# A nanobody against a helical DUF2383 surface

## The starting interface

The starting design is a 118-residue nanobody that sits against the helices of its target, a DUF2383 domain-containing protein. Every structure and binding effect described here is computed, and none has been measured.

Target sequence: MSRAHIIAVGMINSRFVELLAGNTSAQLHAETSMAIEMAHSLGAIDTSEHRHFVARQDRILERQHQDLMAKLEGFRA

Starting design: QVQLQESGGGLVQAGGSLRLSCAASGTIVSTSLNGWYRQAPGKEREFVATISILDYKKYADSVKGRFTISRDNAKNTVYLQMNSLKPEDTAVYYCAVLRLGSRISGYWGQGTQVTVSS

Here is the predicted structure of the unmutated complex.
Amino acid sequence: MSRAHIIAVGMINSRFVELLAGNTSAQLHAETSMAIEMAHSLGAIDTSEHRHFVARQDRILERQHQDLMAKLEGFRA
Amino acid sequence: QVQLQESGGGLVQAGGSLRLSCAASGTIVSTSLNGWYRQAPGKEREFVATISILDYKKYADSVKGRFTISRDNAKNTVYLQMNSLKPEDTAVYYCAVLRLGSRISGYWGQGTQVTVSS
Repeated sequence: MSRAHIIAVGMINSRFVELLAGNTSAQLHAETSMAIEMAHSLGAIDTSEHRHFVARQDRILERQHQDLMAKLEGFRA
Repeated sequence: QVQLQESGGGLVQAGGSLRLSCAASGTIVSTSLNGWYRQAPGKEREFVATISILDYKKYADSVKGRFTISRDNAKNTVYLQMNSLKPEDTAVYYCAVLRLGSRISGYWGQGTQVTVSS
């Protein structure tokens, strides 16, 4: 593994740790997306890895959205 | 104090279009989960559409391809564009906002009537 690959995956994975811990902020999602796209544009991750990380973030986003919908529906009058 | 004011409802013929608006005060729509729900007479209130702070959008299957949720952050307003309306879309439509942050709280509008005639 190249040094660039190790650094890129480390930066991406540290953001996923925060997302999975429940951080739903737009800032963290933007940082995660930027880390993934920058890593791919620089060739630090390949196309297969890029697809994997994008799909993982999309799944987390969907789950977070569903949890928020459930909370909203709990306030129904 | 959070207030939601729905508008844009009315009577429209089948196949027609309406645009619902939900003007919010006391909360910021761009940092909230926003949604539209509807309730037909004698039925339970049902989910129609939601939009997240990241512009992730979700729709009920019965409205996919016909309805579009959006928001205008400068006007602090959420929209529901309803196209190809059917009589079964007849309902009271409610705007909903889930305020995010250290304390999560939910708010509902008073509703606007949409009536689709055949």

Numbering runs sequentially along each chain, without an antibody scheme. The binder's L33, F47, A96, L98, L100 and W108 cover a hydrophobic strip formed by target L68, M69, L72 and F75. In the binder's CDR2 loop, T50 hydrogen-bonds to target H65, Y56 lies over target L61, E62 and H65, and L54 reaches target A26 and H29.

Each round mutates the parent, meaning the best binder so far.

## The hydrophobic strip and CDR2

Q: Round 1 combines T50Y, S105E and G106Y. Binder T50 hydrogen-bonds to target H65 and touches M69, while S105 and G106 in CDR3 graze the target around F75. Is there any binding benefit?

A: None. The set is a large predicted liability, and no reliable binding pose emerges. Tyrosine may crowd the threonine's site, but the three effects cannot be separated.

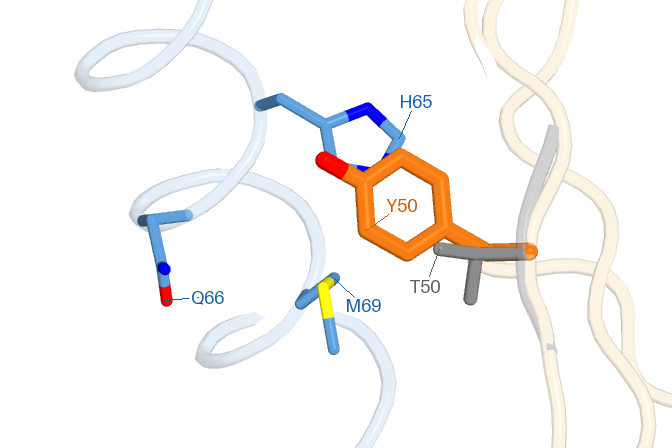
T50Y laid onto the parent's pose, with the old side chain gray, the new one orange, and target H65, Q66 and M69 blue. These views use one predicted model apiece and draw its polar contacts as dashes; the discussion ignores those that don't recur across predictions.

Q: Binder L98, in CDR3, nestles among target L68, K71, L72 and F75. How does L98V stack up against the parent on binding?

A: Far behind it in the prediction, with no dependable placement on the target. Valine is also hydrophobic, but probably too short to span this patch.

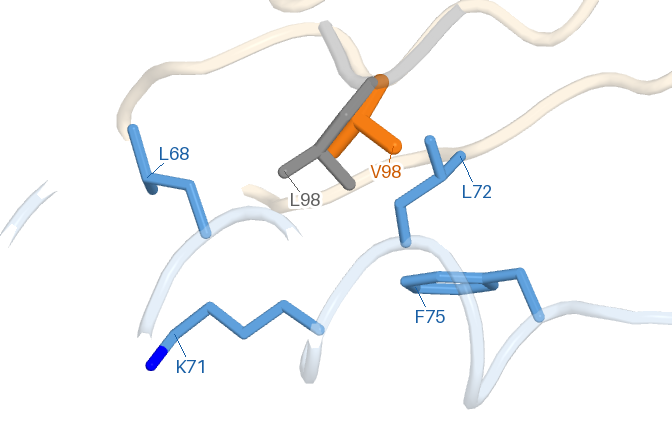
L98V laid onto the parent's pose, with target L68, K71, L72 and F75.

Q: Binder I53, in CDR2, makes no lasting target contact. Does I53A give better affinity than the parent has?

A: Yes, better predicted affinity, and I53A is carried forward. Alanine makes no lasting contact either, so the contacts do not explain the gain.

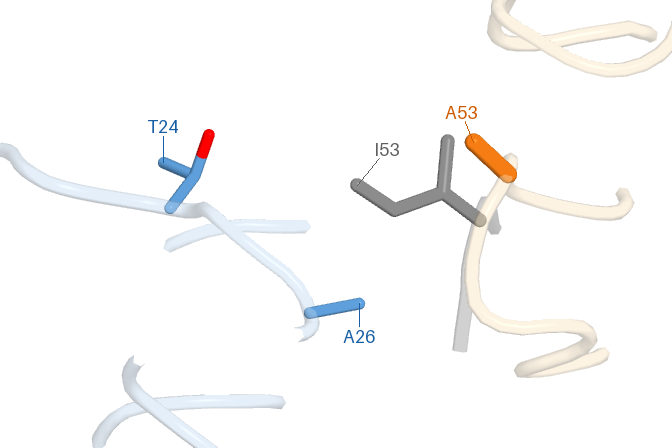
I53A near target T24 and A26.

Q: In this parent, K58 of CDR2 rests against target H65 and M69. Is binding preserved, improved or reduced following K58R?

A: Predicted binding is reduced. Arginine touches target E62 and H65 but leaves M69. The charge is unchanged, so its broader tip may simply fit less well.

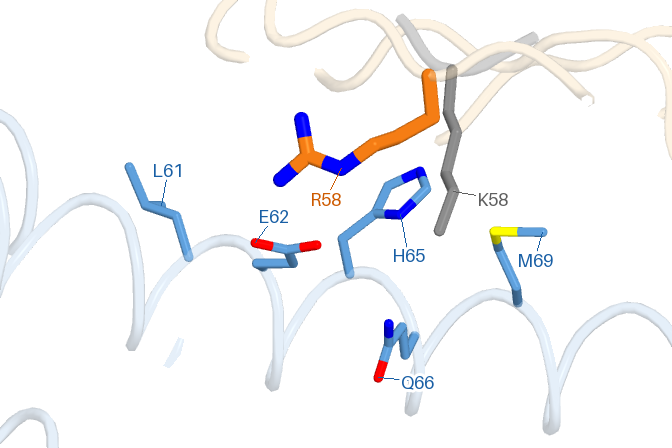
K58R with target L61, E62, H65, Q66 and M69.

Q: Binder L33, in CDR1, touches target L68 and M69, binder L98 covers the strip, and binder I104 leans on target K71. Do L33N, L98Y and I104D together improve complementarity?

A: No, modelled binding worsens greatly, leaving no trustworthy pose. Making two hydrophobic side chains polar while enlarging a third plausibly spoils the fit, though none can be singled out.

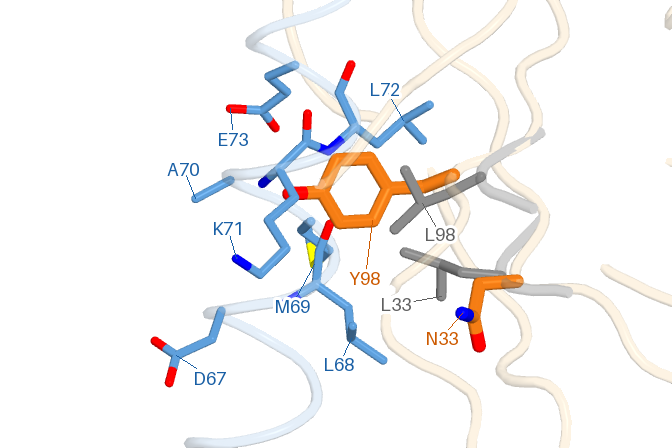
L98Y and L33N laid onto the parent's pose, with target residues D67 through E73.

Q: Binder T50 hydrogen-bonds to target H65 and lies against M69. If T50F alone were made, would binding suffer?

A: Yes, it is predicted to suffer badly, and the pose becomes uncertain. Phenylalanine cannot supply the hydrogen bond, and its ring is probably too bulky here.

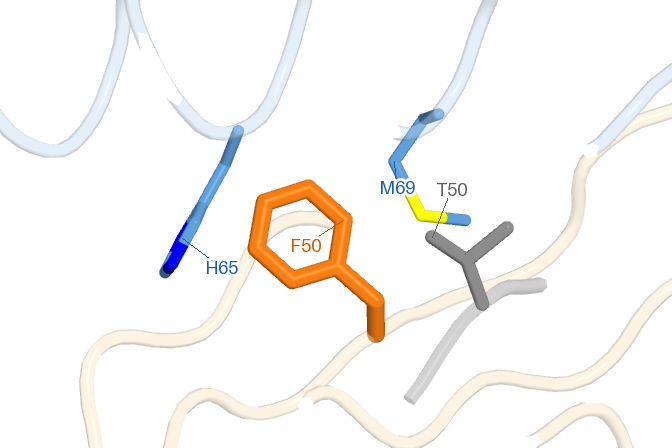
T50F with target H65 and M69.

Q: The ring of Y56, in CDR2, covers target L61 and H65. Does Y56N bring any binding benefit?

A: None. It is a severe liability in the prediction, with no convincing complex. Asparagine likely lacks the reach and broad surface needed to cover this part of the helix.

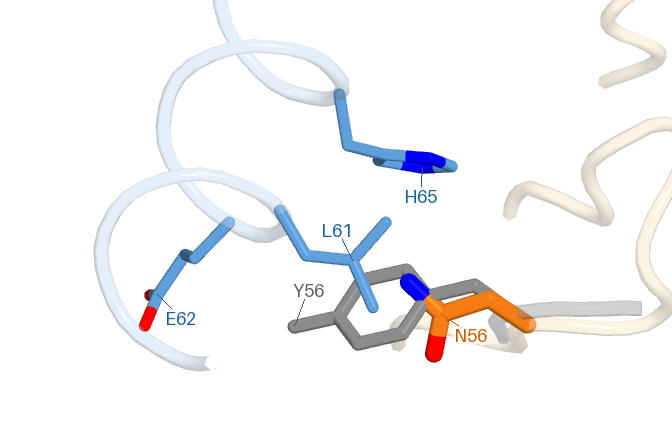
Y56N laid onto the parent's pose, with target L61, E62 and H65.

## The CDR1 and CDR3 loops

Q: Binder T31, in CDR1, has no consistent contact with the target. How does T31S compare with the parent on binding?

A: Roughly level, as computed, so the parent keeps T31. Serine also stays clear of the target, which probably explains why losing a methyl group matters little.

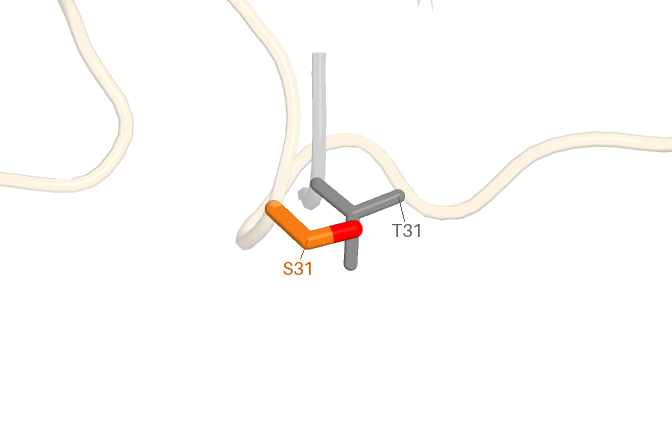
T31S, with no target residue close enough to be drawn.

Q: Binder L98 contacts target L68, K71, L72 and F75. Does L98A give better affinity than the parent has?

A: No, far poorer predicted affinity, and the binder cannot be placed reliably. Together with L98V, this suggests that the patch needs leucine's full length.

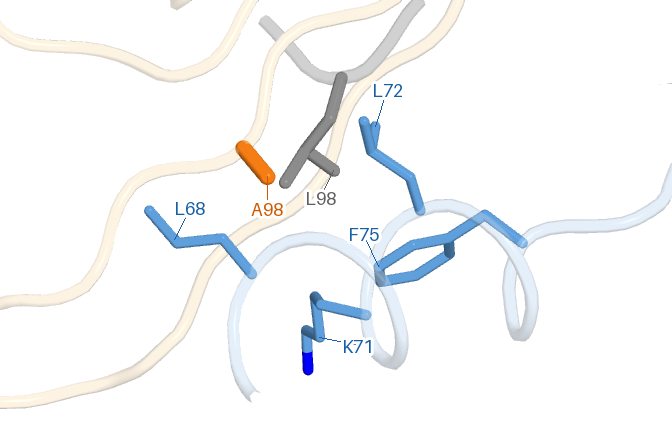
L98A with target L68, K71, L72 and F75.

Q: Binder S105 only brushes target F75. Is binding preserved, improved or reduced following S105Y?

A: Greatly reduced in the prediction, with no settled pose. The serine's faint contact does not explain this, although a bulky ring might disturb the CDR3 loop.

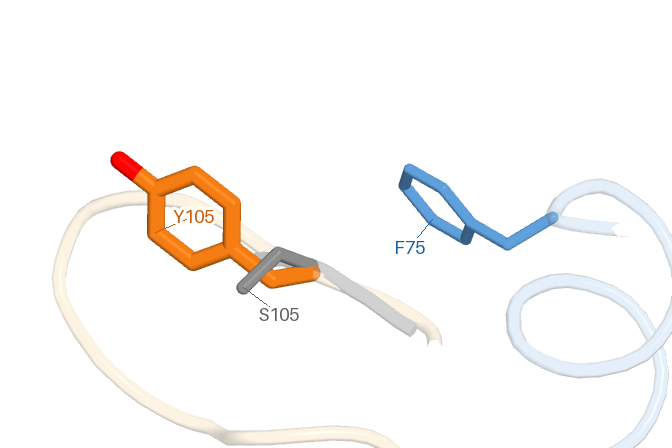
S105Y laid onto the parent's pose, with target F75.

## CDR2 and the CDR3 rim

Q: Round 11 combines S52Y and L54N in CDR2 with R103K in CDR3. Binder S52 grazes target H65, binder L54 touches target A26 and H29, and binder R103 has no stable contact. Does the set improve complementarity?

A: Yes, modelled binding improves, and all three are carried forward. Binder Y52 lies against target L61, Q64, H65 and L68, hydrogen-bonding to Q64 and the T24 backbone. Binder N54 touches target H29 and hydrogen-bonds to S33, while binder K103 stays out of contact. Binder A53 now meets target A26 and H29, and binder T50 settles against target H65. Filling space while adding hydrogen bonds probably helps, but no mutation is tested alone.

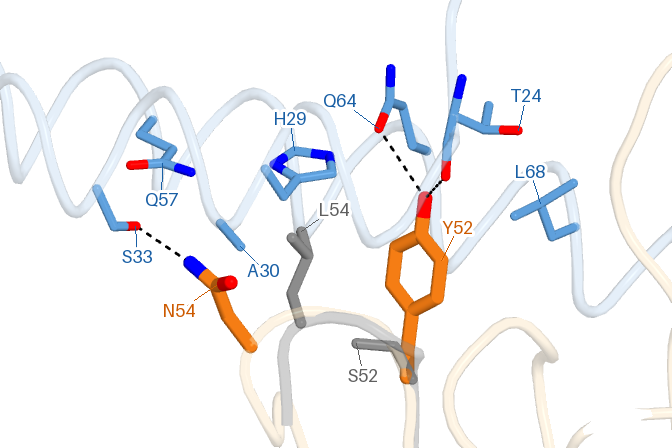
L54N and S52Y, with the old binder laid onto the new pose, near target T24, H29, S33, Q64 and L68.

Q: Binder S105 still just skims target F75. If S105K were made, would binding suffer?

A: No, it is expected to hold steady, and the parent keeps S105. Lysine skims the same residue, and binder N54 gains a hydrogen bond to the backbone of target H29. A flexible chain may escape into solvent more easily than tyrosine, though the parents differ too.

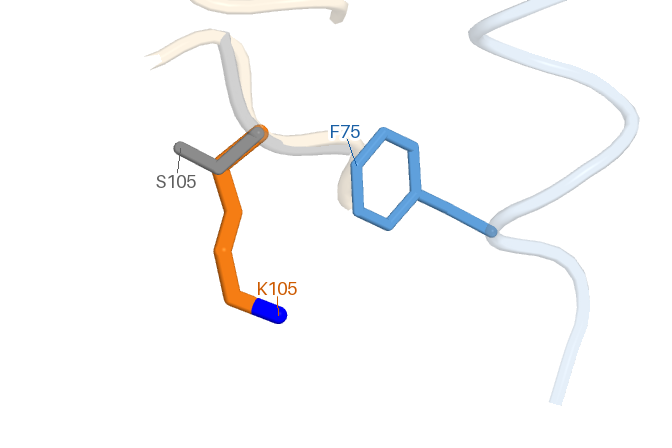
S105K beside target F75.

Q: Binder T50 contacts target M69 and hydrogen-bonds to H65, while binder S105 and G106 sit lightly by target F75. Is there any binding benefit from T50V, S105V and G106D together?

A: None. Predicted binding falls steeply, and no clear pose remains. Valine keeps threonine's shape without its hydroxyl, and aspartate brings charge near the hydrophobic strip. Either could contribute, as could S105V.

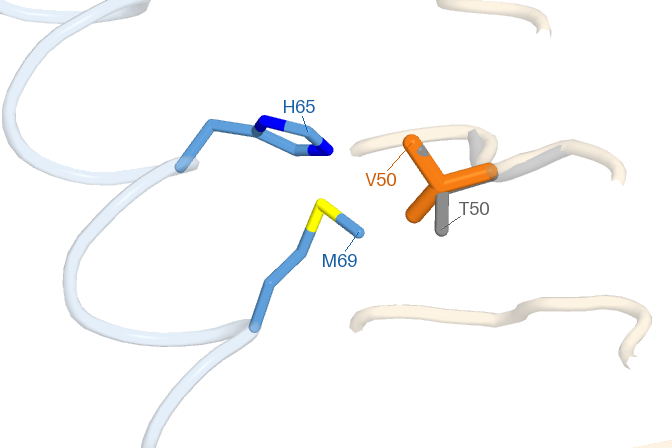
T50V laid onto the parent's pose, with target H65 and M69.

## CDR1 at the centre of the interface

Q: Binder L33 rests on target L68 and M69. How does L33Y stack up against the parent on binding?

A: Ahead of it in the prediction, so L33Y is carried forward. Tyrosine keeps those contacts, extends to target H65 and L72, and hydrogen-bonds to H65. Binder Y56 gains a hydrogen bond, and binder K58 a salt bridge, with target E62. Meanwhile binder T50 leaves target M69, and binder Y52 leaves target H65. A ring with a polar tip seems suited to this spot, where the hydrophobic strip meets a histidine.

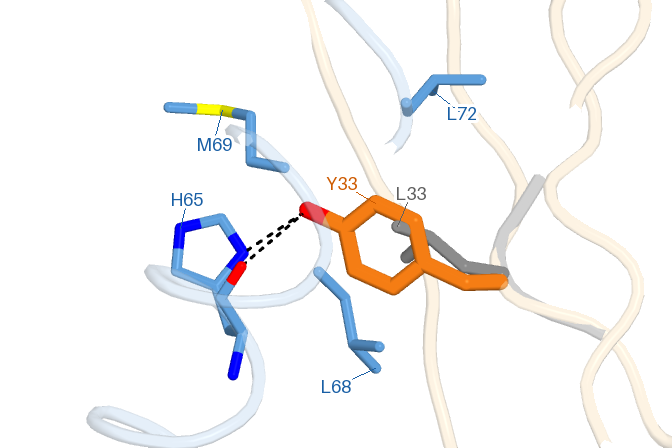
L33Y with target H65, L68, M69 and L72.

Q: Binder Y33 now covers the strip and hydrogen-bonds to target H65, while binder S105 and G106 graze target F75. Do Y33F, S105V and G106N give better affinity than the parent has?

A: No, much poorer computed affinity, without a credible pose. Phenylalanine loses the hydrogen bond, but leucine manages without it in earlier parents, so the CDR3 mutations may well contribute.

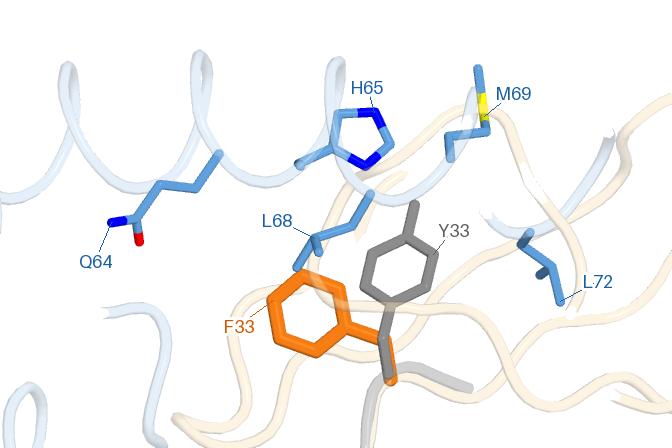
Y33F laid onto the parent's pose, with target Q64, H65, L68, M69 and L72.

Q: Binder Y33 spans target H65, L68, M69 and L72, binder K58 pairs with target E62, and Y107 in CDR3 brushes target L72. Is binding preserved, improved or reduced following Y33Q, K58T and Y107V?

A: Predicted binding is sharply reduced, and the new contacts are uncertain. Losing a central ring and a salt bridge together is a plausible cause, though each mutation's share is unknown.

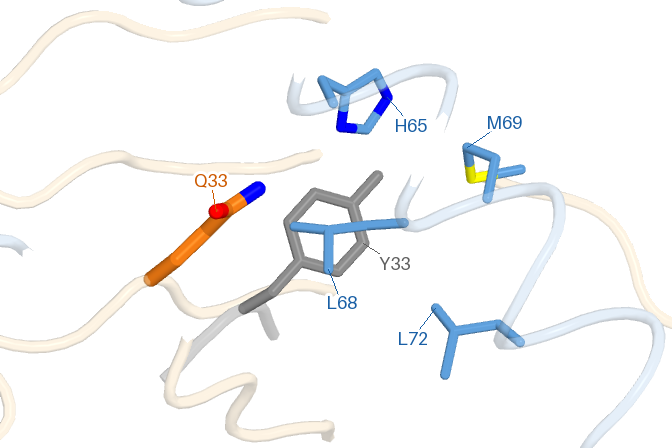
Y33Q with target H65, L68, M69 and L72.

## The flanks of the interface

Q: Binder G106 makes only glancing contact with target L72 and F75. Does G106A improve complementarity?

A: No, modelled binding becomes far worse, with no secure pose. There may be no room for even a methyl group, or the loop may need a backbone shape that favors glycine. Either would fit the losses in every round that replaces G106.

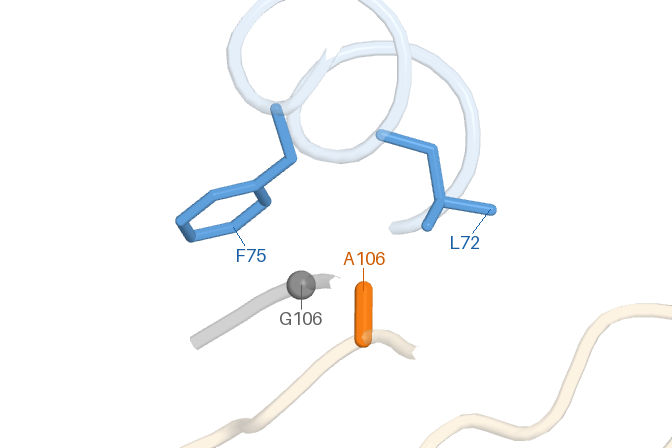
G106A with target L72 and F75.

Q: Binder I104, in CDR3, leans on target K71. If I104L were made, would binding suffer?

A: No, it is predicted to hold steady, and the parent keeps I104. Leucine maintains the contact with target K71, although binder L98 loses its own. Either branching pattern apparently suits the lysine's hydrocarbon stem.

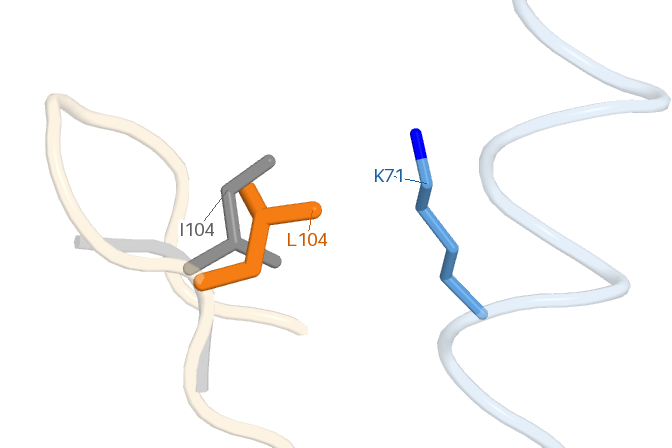
I104L beside target K71.

Q: Binder Y56 lies over target L61, E62 and H65 and hydrogen-bonds to E62. Is there any binding benefit from Y56K?

A: None. It is a major predicted liability, and the binder's position is unresolved. Lysine could in principle pair with the glutamate, but this result and Y56N suggest that the ring matters more.

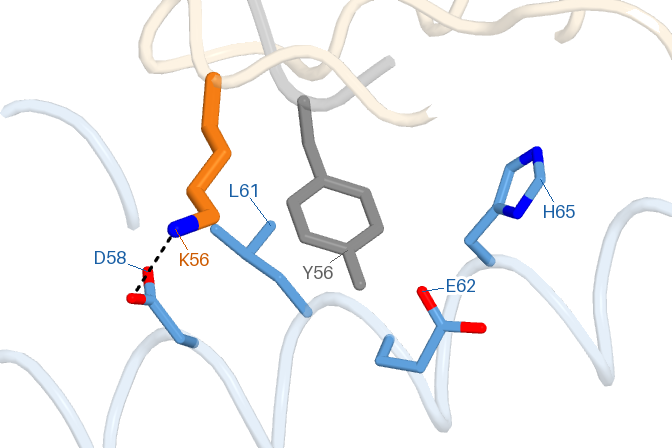
Y56K with target D58, L61, E62 and H65.

## The whole complex

The best design comes from round 14 and carries I53A, S52Y, L54N, R103K and L33Y. It is predicted to bind far better than the starting design, with a confidently modelled interface.

Final design: QVQLQESGGGLVQAGGSLRLSCAASGTIVSTSYNGWYRQAPGKEREFVATIYANDYKKYADSVKGRFTISRDNAKNTVYLQMNSLKPEDTAVYYCAVLRLGSKISGYWGQGTQVTVSS

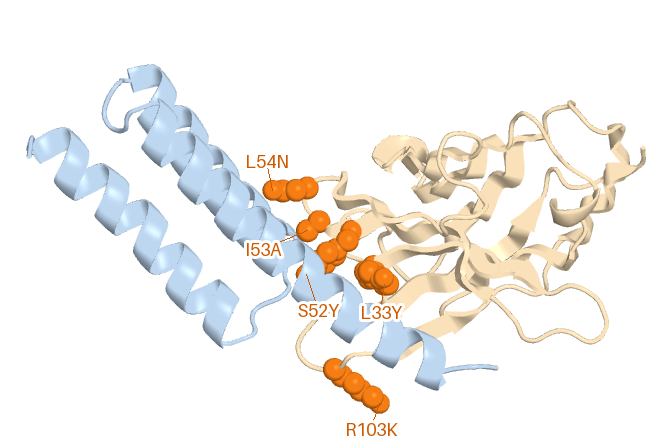
The final complex, with the target pale blue, the binder pale orange, and side chains that differ from the start as orange spheres.

## What this target wants from a binder

The predictions favor tyrosines at binder positions 33 and 56, where rings cover the helix and hydroxyls can reach target H65 and E62. Nearby, they favor a small alanine at 53, threonine at 50, and lysine over arginine at 58. Binder Y52 and N54 extend the hydrogen bonding to target T24, Q64 and S33, though they are supported only as a set with K103.

Along the hydrophobic strip, the predictions favor leucine at binder position 98 and glycine at 106, with isoleucine or leucine at 104. The binder's framework residues Y37, F47 and W108 also contribute contacts, but no round tests them.

The mutations to avoid, as modelled, are those that shorten L98, remove the Y56 ring, put an aromatic side chain at 50 or 105, or give position 106 even a small side chain.